The target is an archaeal AsnC/Lrp ligand binding domain-containing transcription regulator.

Target sequence: MVRGHILITTAPGEMRDIRERIESLSNIKSVEMVTGPYDLIAQAEAEDLSTLTSTVLDNIRHITGVLDTTTCVVIE

Starting antibody Fv, numbered sequentially along each chain: VH: QVQLVQSGAEVKKPGASVKVSCKASGYTFTKYAINWVRQAPRQGLEWMGMILPGSGYTRYAQKFKDRVTMTRDTSTSTVYMELSSLRSEDTAVYYCARAARYGYYEYIAYWGQGTLVTVSS VL: DIVMTQTPLSLSVTPGQPASISCRSSESLTLPDGNSLLYWYLHKPGQPPQLLIYLASNRASGVPDRFSGSGSGTDFTLKISRVEAEDVGVYYCMQSYDYPDTFGGGTKVEIK

This is the structural model for those sequences.
């Protein structure tokens, strides 16, 4: 199992819709709306790094209104 | 039952502006992007930009970004596309089109009937 | 911008015969999960464009099974197994991999 924090910026006013869409992904455990330089933080768990990367690249980054993502893979 | 109804044809002179409306029905207006695509006579399809009606967020093709403005009115479920500083090459049919989703993917799926804009001196 | 190149520019097809349209992109449209952000539209005279194929190979609702899409990476194909009179029009591929969305130049299909 690989865990990651996905730091996401969204178009203004789209955080709730994008949160709901990301929460529906099978590898996403939770999505929180946050303050600071990012709008959402998603907690991801995947079988391996390839699956974690695919969740970001295939799904999250191609959601309309997602502007940028940064993936922080958990090492401990 | 998704329906996009556009405003009627317009004739404009070079240098003028045009504002085309697109009234949406049959779905939750704020949930899906509206795209604008045009086709000049004997030309292909050209994407101009999109609007997210919930937030008003827009993205424009670079070719148009200095001349196009897309807006919406959530109380009437209507999006607008305004193109300024019109030239004869802006003569085209302008379409609004709603996205559809398959899983987490979005793509242009439901089209309005089109609005002919003619720019002539 | 991603350039979409369609060939041929036109086809004249005997009714009941197959047709094949090629679309090539300047960059790969395929995501790591194997899905390609490539779509096919048919633009009949007097009508707005209609979606035929989404994600390279999936038929849109109501599209007959004589239409099929295939391909990945930079090479994509739309096939019509038996062309009918109602299939006349201009076919466009489109990509949504990166902004701006871009269309191919179109392929006109006619009955001869």
């Amino acid at each position: 199992m690989v865990r990651g924090h996905i730091l996401i910026t969204t178009a203004p006013g789209e955080m709730r819709d994008i949160r709901e869409r990301i929460e529906s992904l099978s590898n996403i455990k939770s999505v929180e709306m946050v303050t600071g330089p990012y709008d959402l933080i998603a907690q991801a768990e995947a079988e391996d790094l390839s699956t974690l990367t695919s969740t970001v690249l295939d799904n999250i980054r191609h959601i309309t209104g997602v502007l940028d993502t940064t993936t922080c893979v958990v090492i401990e | 039952q998704v329906q996009l109804v556009q405003s009627g044809a317009e004739v404009k002179k070079p240098g003028a502006s045009v504002k085309v409306s697109c009234k949406a029905s049959g779905y939750t207006f704020t949930k899906y992007a509206i795209n604008w695509v045009r086709q000049a006579p004997r030309q292909g399809l050209e994407w101009m930009g999109m609007i997210l009606p919930g937030s008003g967020y827009t993205r424009y093709a670079q070719k148009f970004k200095d001349r196009v403005t897309m807006t919406r009115d959530t109380s009437t479920s209507t999006v607008y596309m305004e193109l300024s500083s019109l030239r004869s090459e802006d003569t085209a049919v302008y379409y609004c089109a709603r996205a559809a989703r398959y899983g987490y993917y979005e793509y242009i799926a439901y089209w309005g009937q089109g609005t002919l804009v003619t720019v002539s001196s | 911008d991603i350039v979409m190149t369609q060939t041929p520019l036109s086809l004249s097809v005997t009714p009941g015969q197959p047709a094949s349209i090629s679309c090539r992109s300047s960059e790969s449209l395929t995501l790591p999960d194997g899905n390609s952000l490539l779509y096919w539209y048919l633009h009949k005279p007097g009508q707005p464009p209609q979606l035929l194929i989404y994600l390279a190979s999936n038929r849109a609702s109501g599209v007959p099974d004589r239409f099929s899409g295939s391909g990945s990476g930079t090479d994509f194909t739309l096939k019509i197994s038996r062309v009918e009179a109602e299939d006349v029009g201009v076919y466009y591929c489109m990509q949504s991999y990166d902004y701006p969305d871009t269309f191919g130049g179109g392929t006109k299909v006619e009955i001869k």

Every structure and outcome here is a computed prediction, not a laboratory measurement.

## Trial 1: Heavy-chain Glu106

Could heavy-chain p.Glu106Thr weaken the interaction with the target?

Result: Yes, it is predicted to weaken it. In CDR-H3, Glu106 forms a salt bridge with target Arg21 and a hydrogen bond to target Thr64. The variant cannot be placed confidently, but threonine, shorter and uncharged, could not keep that bridge.

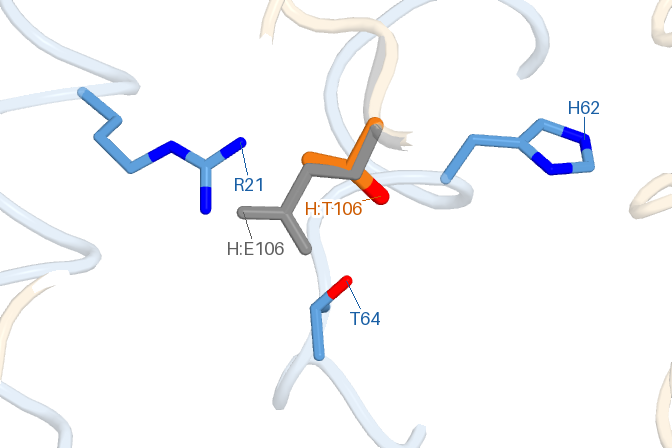
Heavy-chain p.Glu106Thr laid onto the earlier pose, with the old side chain gray, the new one orange, and target Arg21, His62 and Thr64 blue. In every panel, a dashed line is a polar contact in that particular model; the text follows the consensus of the predictions, so the two can differ.

## Trial 2: Light-chain Leu31

Is the light-chain p.Leu31His variant likely to gain or lose affinity?

Result: It is expected to lose affinity. Leu31, in CDR-L1, rests against the target's helical Asp58 and His62. No reliable pose emerges with histidine, whose flat, polar ring may fit there less well than leucine.

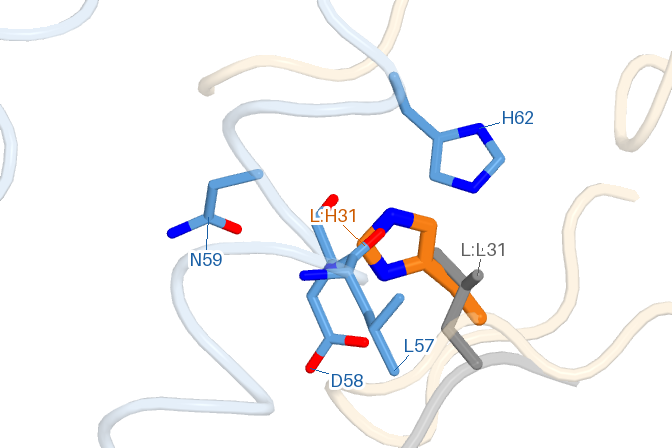
Light-chain p.Leu31His laid onto the earlier pose, with target Leu57, Asp58, Asn59 and His62.

## Trial 3: Heavy-chain Tyr104

Is heavy-chain p.Tyr104Phe tolerated without loss of affinity?

Result: Yes, predicted affinity is about unchanged. This CDR-H3 residue loses its hydrogen bonds to target Ser24, but the ring still lies against target Leu25 and Asn59 and now meets Ile63. The ring therefore seems to matter more than the hydroxyl. With no clear gain, Tyr104 stays.

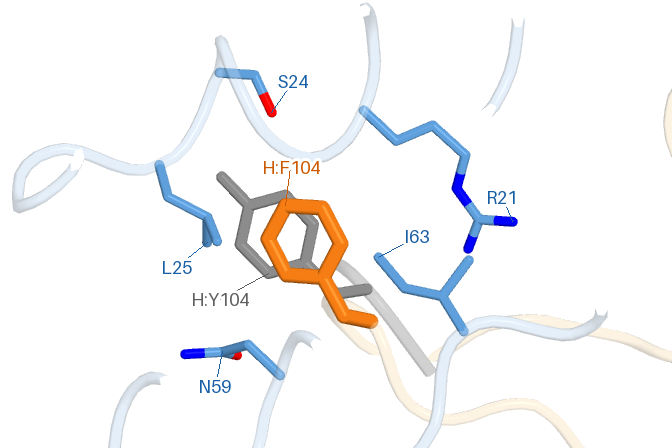
Heavy-chain p.Tyr104Phe with target Ser24, Leu25, Asn59 and Ile63.

## Trial 4: Heavy-chain Ser55

Does the heavy-chain p.Ser55Lys variant bind more tightly or more loosely than the best design so far?

Result: More loosely, by prediction. Ser55, in CDR-H2, nestles against target Gly13 and Glu14, hydrogen bonding to Glu14 and the backbone of Pro12. Lysine might seem a good partner for glutamate, but its placement is uncertain, and it may be too long for so close an approach.

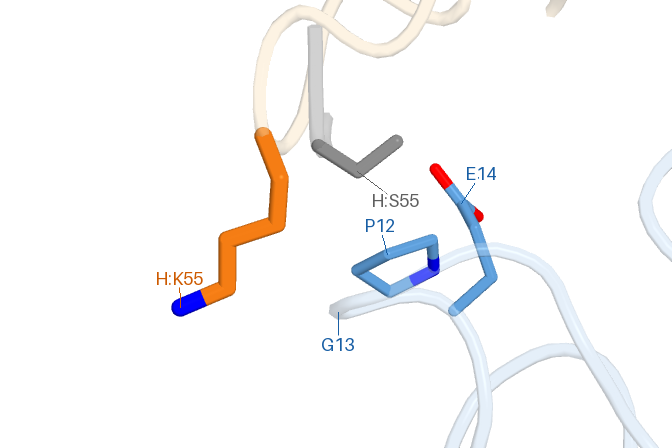
Heavy-chain p.Ser55Lys laid onto the earlier pose, with target Pro12, Gly13 and Glu14.

## Trial 5: Heavy-chain Gly54 and Ser55

If we swap in heavy-chain p.Gly54Gln and p.Ser55Tyr, does the binder hold the target any differently?

Result: Yes, its predicted hold weakens. Gly54 only grazes target Glu14, while Ser55 hydrogen bonds to it. Two larger side chains could crowd this part of CDR-H2, though the variant has no dependable pose and neither substitution can be blamed alone.

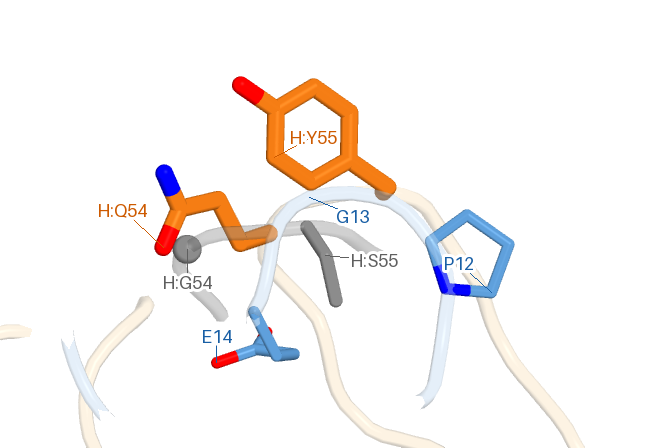
Heavy-chain p.Gly54Gln and p.Ser55Tyr with target Pro12, Gly13 and Glu14.

## Trial 6: Light-chain Asp33

Could light-chain p.Asp33Ser weaken the interaction?

Result: Unlikely; it is predicted to strengthen it. Asp33, in CDR-L1, puts a negative charge beside the target's negative Asp58. Serine keeps the packing and backbone hydrogen bond there and adds a side-chain hydrogen bond, plausibly turning repulsion into attraction. Elsewhere, heavy-chain Tyr104 gains packing on target Arg21 and a hydrogen bond to its backbone, and heavy-chain Tyr105 gains a hydrogen bond to target Asp58. We carry Ser33 forward.

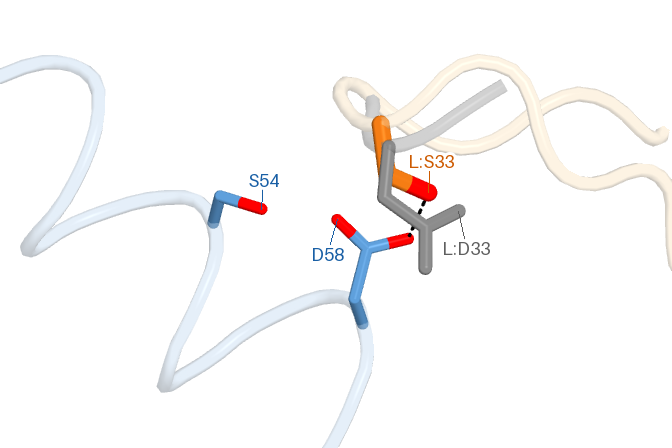
Light-chain p.Asp33Ser with target Ser54 and Asp58.

## Trial 7: Heavy-chain Tyr57 and light-chain Pro32

Should we expect a gain or a loss of affinity from heavy-chain p.Tyr57Met with light-chain p.Pro32Phe?

Result: A large loss is predicted. Tyr57, in CDR-H2, lies against the target's loop residues Ala11 and Leu67, while Pro32, in CDR-L1, touches target Leu57. The new contacts cannot be read with confidence. Removing the aromatic ring at one site, adding one at the other, or both could be responsible.

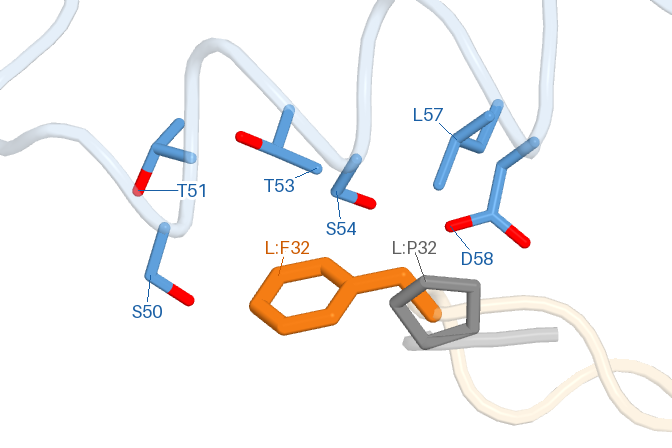
Light-chain p.Pro32Phe laid onto the earlier pose, with target Ser54, Leu57 and Asp58.

## Trial 8: Heavy-chain Leu52

Is heavy-chain p.Leu52Asn tolerated without loss of affinity?

Result: No, predicted affinity falls sharply. Leu52, in CDR-H2, sits against target Glu14 and Thr64, polar residues that also offer carbon surfaces. Asparagine is similar in size but yields no trustworthy pose, which suggests that nonpolar packing matters here.

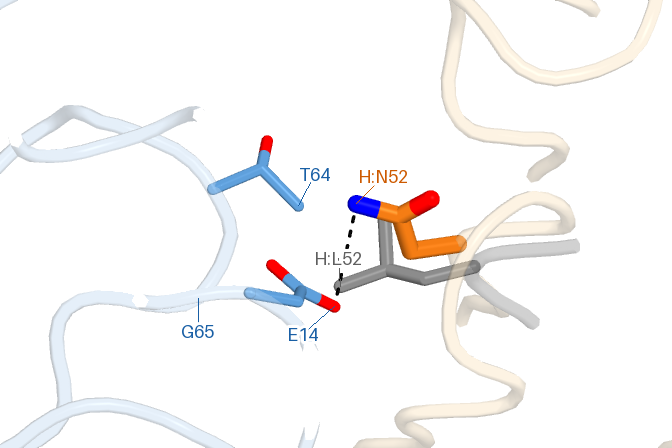
Heavy-chain p.Leu52Asn with target Glu14, Thr64 and Gly65.

## Trial 9: Heavy-chain Tyr57 and light-chain Pro32

With heavy-chain p.Tyr57Leu and light-chain p.Pro32Gln, is binding tighter or looser than in the best design so far?

Result: It is predicted to be far looser, and the binding geometry is unresolved. Leucine may not cover target Ala11 and Leu67 as tyrosine does, and long, polar glutamine may fit poorly by target Leu57. As in trial 7, the tyrosine ring is gone, but the paired substitutions leave the cause open.

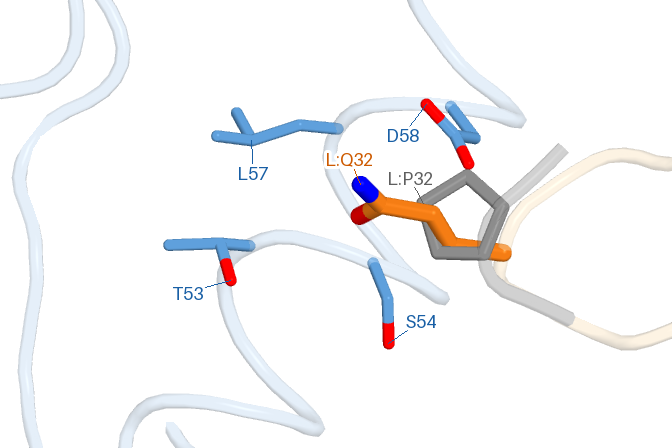
Light-chain p.Pro32Gln with target Thr53, Ser54, Leu57 and Asp58.

## Trial 10: Light-chain Leu31

If we swap in light-chain p.Leu31Val, does the binder's hold change?

Result: Yes, its modelled hold loosens. Leucine reaches both Asp58 and His62 of the target, whereas the shorter valine meets only Asp58. Heavy-chain Tyr105 also loses a hydrogen bond to target Asp58, and a new salt bridge between light-chain Asp98 and target Arg61 apparently does not compensate. Taken with histidine, this suggests that the position needs both reach and nonpolar character.

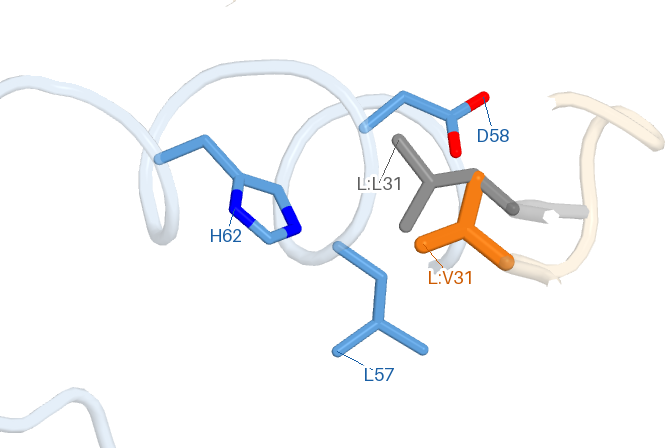
Light-chain p.Leu31Val with target Leu57, Asp58 and His62.

## Trial 11: Heavy-chain Glu106

Could heavy-chain p.Glu106Trp weaken the interaction?

Result: Yes, it is expected to weaken it greatly. Glutamate's links to target Arg21 and Thr64 give way to an uncertain pose. Like threonine, tryptophan has no charge to pair with the arginine, and its bulk may explain the larger penalty.

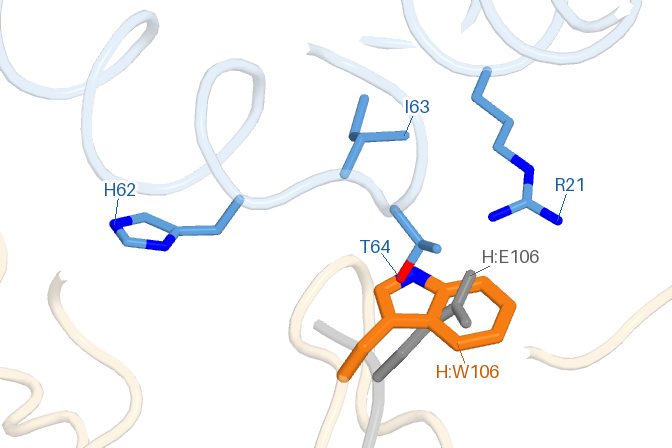
Heavy-chain p.Glu106Trp with target Arg21, His62, Ile63 and Thr64.

## Trial 12: Heavy-chain Ser55 and Tyr57

Is a variant with heavy-chain p.Ser55Ile and p.Tyr57Phe likely to gain or lose affinity?

Result: It is predicted to lose affinity, and its contacts are unclear. Phenylalanine retains a ring for target Ala11 and Leu67, while branched isoleucine could crowd target Gly13 and Glu14, where serine fits. Crowding would agree with the earlier Ser55 variants, but the missing tyrosine hydroxyl may also count.

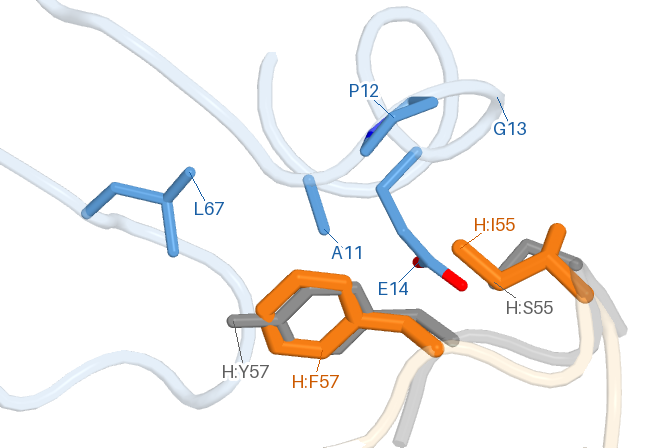
Heavy-chain p.Ser55Ile and p.Tyr57Phe with target Ala11, Gly13, Glu14 and Leu67.

## Trial 13: Heavy-chain Leu52

Can the binder tolerate heavy-chain p.Leu52Ala without losing affinity?

Result: No, computed affinity drops steeply, and no convincing pose is found. Alanine is nonpolar but probably too short to fill leucine's place against target Glu14 and Thor64. Alongside asparagine, it suggests that both size and hydrophobicity are needed.

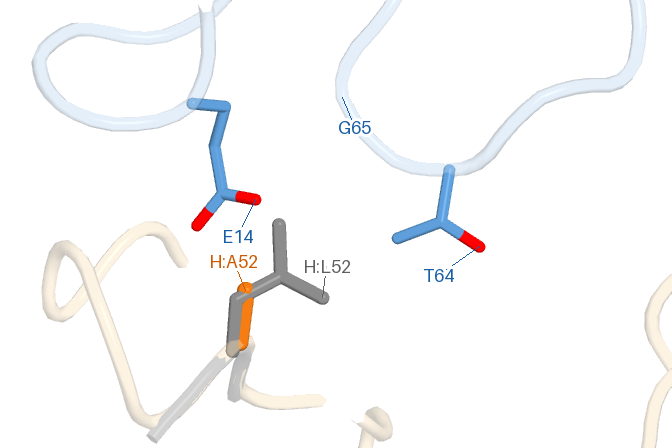
Heavy-chain p.Leu52Ala with target Glu14, Thr64 and Gly65.

## Trial 14: Heavy-chain Gly54

Does heavy-chain p.Gly54Pro make binding tighter or looser than in the best design so far?

Result: Looser, according to the prediction. Contacts do not explain this, since glycine only brushes target Glu14 and the variant's placement is doubtful. Proline's rigid backbone may prevent a loop shape that glycine allows.

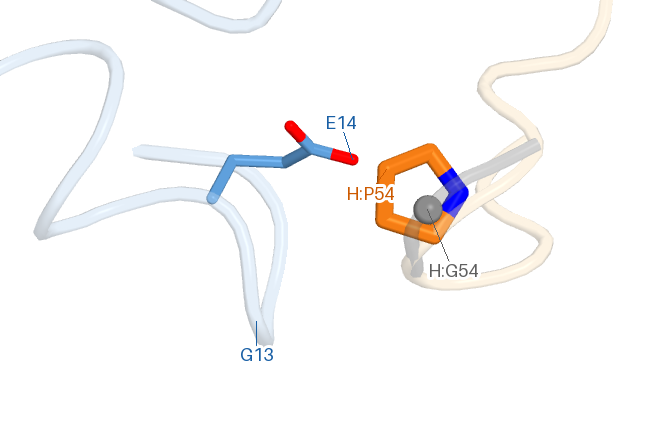
Heavy-chain p.Gly54Pro with target Gly13 and Glu14.

## Trial 15: Heavy-chain Tyr105 and light-chain Pro32

If we swap in heavy-chain p.Tyr105Leu and light-chain p.Pro32Ser, does the binder hold on any differently?

Result: Yes, it is predicted to hold on far better. Tyr105, in CDR-H3, hydrogen bonds to target Asp58 and presses against it and His62, whereas leucine only skims target Arg21 and His62. Light-chain Ser32 trades proline's contact with target Leu57 for a backbone hydrogen bond to target Asp58; unlike proline, serine has a backbone NH to donate.

The neighbours shift too. Heavy-chain Arg101 regains the salt bridge to target Asp17 that it has in the starting design. Heavy-chain Tyr104 gains a hydrogen bond to target Asn59 and now bonds to target Arg21 through its own backbone instead of the arginine's. Heavy-chain Ser55 loses contact with target Gly13, and light-chain Ser33 loses its backbone bond to target Asp58. The interface may settle better as a whole, but neither substitution can be credited alone. We carry both forward.

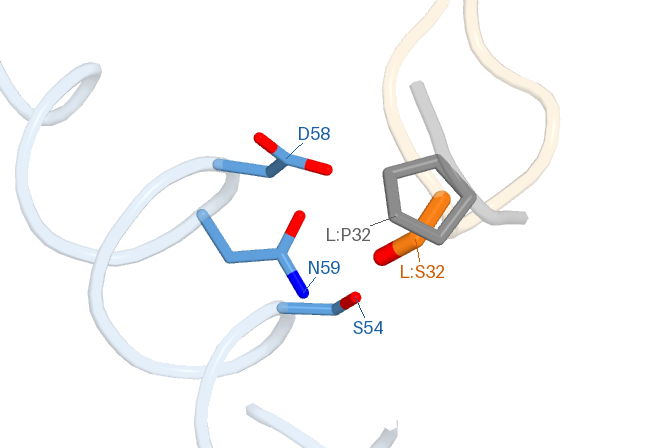
Light-chain p.Pro32Ser, with the old binder laid onto the new pose, beside target Ser54, Asp58 and Asn59.

## Trial 16: Heavy-chain Arg101

Could heavy-chain p.Arg101Glu weaken the interaction?

Result: Yes, weaker binding is predicted. Arg101, in CDR-H3, forms a salt bridge with target Asp17 and lies against target Arg21 despite their like charges. Glutamate pairs with Arg21 instead, giving up both the Asp17 bridge and the packing. Since heavy-chain Glu106 already pairs with that arginine, a second acid may add little.

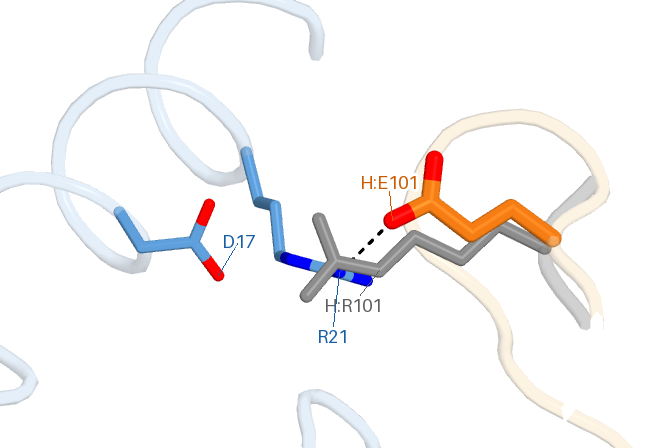
Heavy-chain p.Arg101Glu with target Asp17 and Arg21.

## Trial 17: Heavy-chain Ser55

Is the heavy-chain p.Ser55Gly variant likely to gain or lose affinity?

Result: It is predicted to gain affinity. Serine touches and hydrogen bonds to target Glu14, while glycine makes only glancing contact with target Pro12 and Glu14, so contacts do not explain the gain. A smaller, more flexible residue may let CDR-H2 sit more comfortably, consistent with the losses in every variant with a larger one. We keep Gly55.

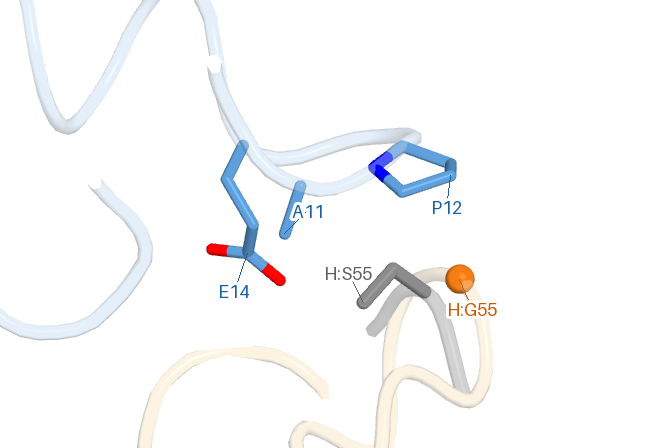
Heavy-chain p.Ser55Gly with target Ala11, Pro12 and Glu14.

## The resulting design

The best design overall combines heavy-chain p.Ser55Gly and p.Tyr105Leu with light-chain p.Pro32Ser and p.Asp33Ser. It is predicted to bind far better than the starting design, with moderate confidence in the modelled interface.

Final sequence: VH: QVQLVQSGAEVKKPGASVKVSCKASGYTFTKYAINWVRQAPRQGLEWMGMILPGGGYTRYAQKFKDRVTMTRDTSTSTVYMELSSLRSEDTAVYYCARAARYGYLEYIAYWGQGTLVTVSS VL: DIVMTQTPLSLSVTPGQPASISCRSSESLTLSSGNSLLYWYLHKPGQPPQLLIYLASNRASGVPDRFSGSGSGTDFTLKISRVEAEDVGVYYCMQSYDYPDTFGGGTKVEIK

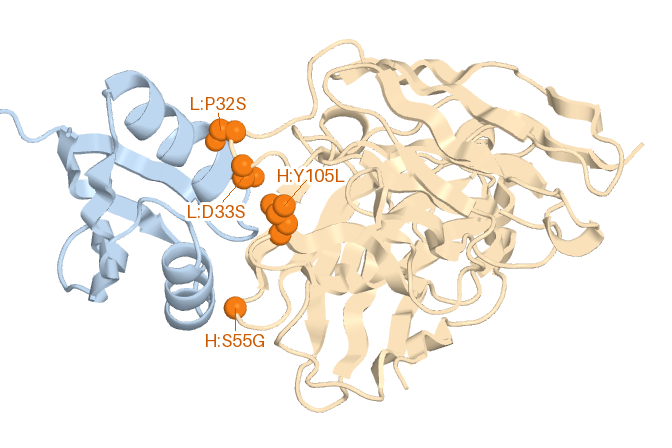
The whole final complex, with the target pale blue, the binder pale orange, and side chains that differ from the start as orange spheres.

## What does this target want?

In the heavy-chain CDR-H3, the predictions favor Glu106 opposite target Arg21, Arg101 opposite target Asp17, and an aromatic ring at 104 against target Leu25, Asn59 and Ile63, with the hydroxyl optional. In CDR-H2, they favor a full-sized, nonpolar Leu52 and glycines at 54 and 55. Tyr57 seems worth keeping, though it is never varied alone.

Along the target helix bearing Asp58 and His62, they favor light-chain Leu31 for its nonpolar reach and a small, neutral hydrogen bonder at light-chain 33. Light-chain Ser32 and heavy-chain Leu105 are supported only as a pair.

The predictions argue against an acid at light-chain 33 or heavy-chain 101, an uncharged residue at heavy-chain 106, bulk or rigidity at heavy-chain 54 and 55, and smaller or more polar replacements for heavy-chain Leu52 and light-chain Leu31.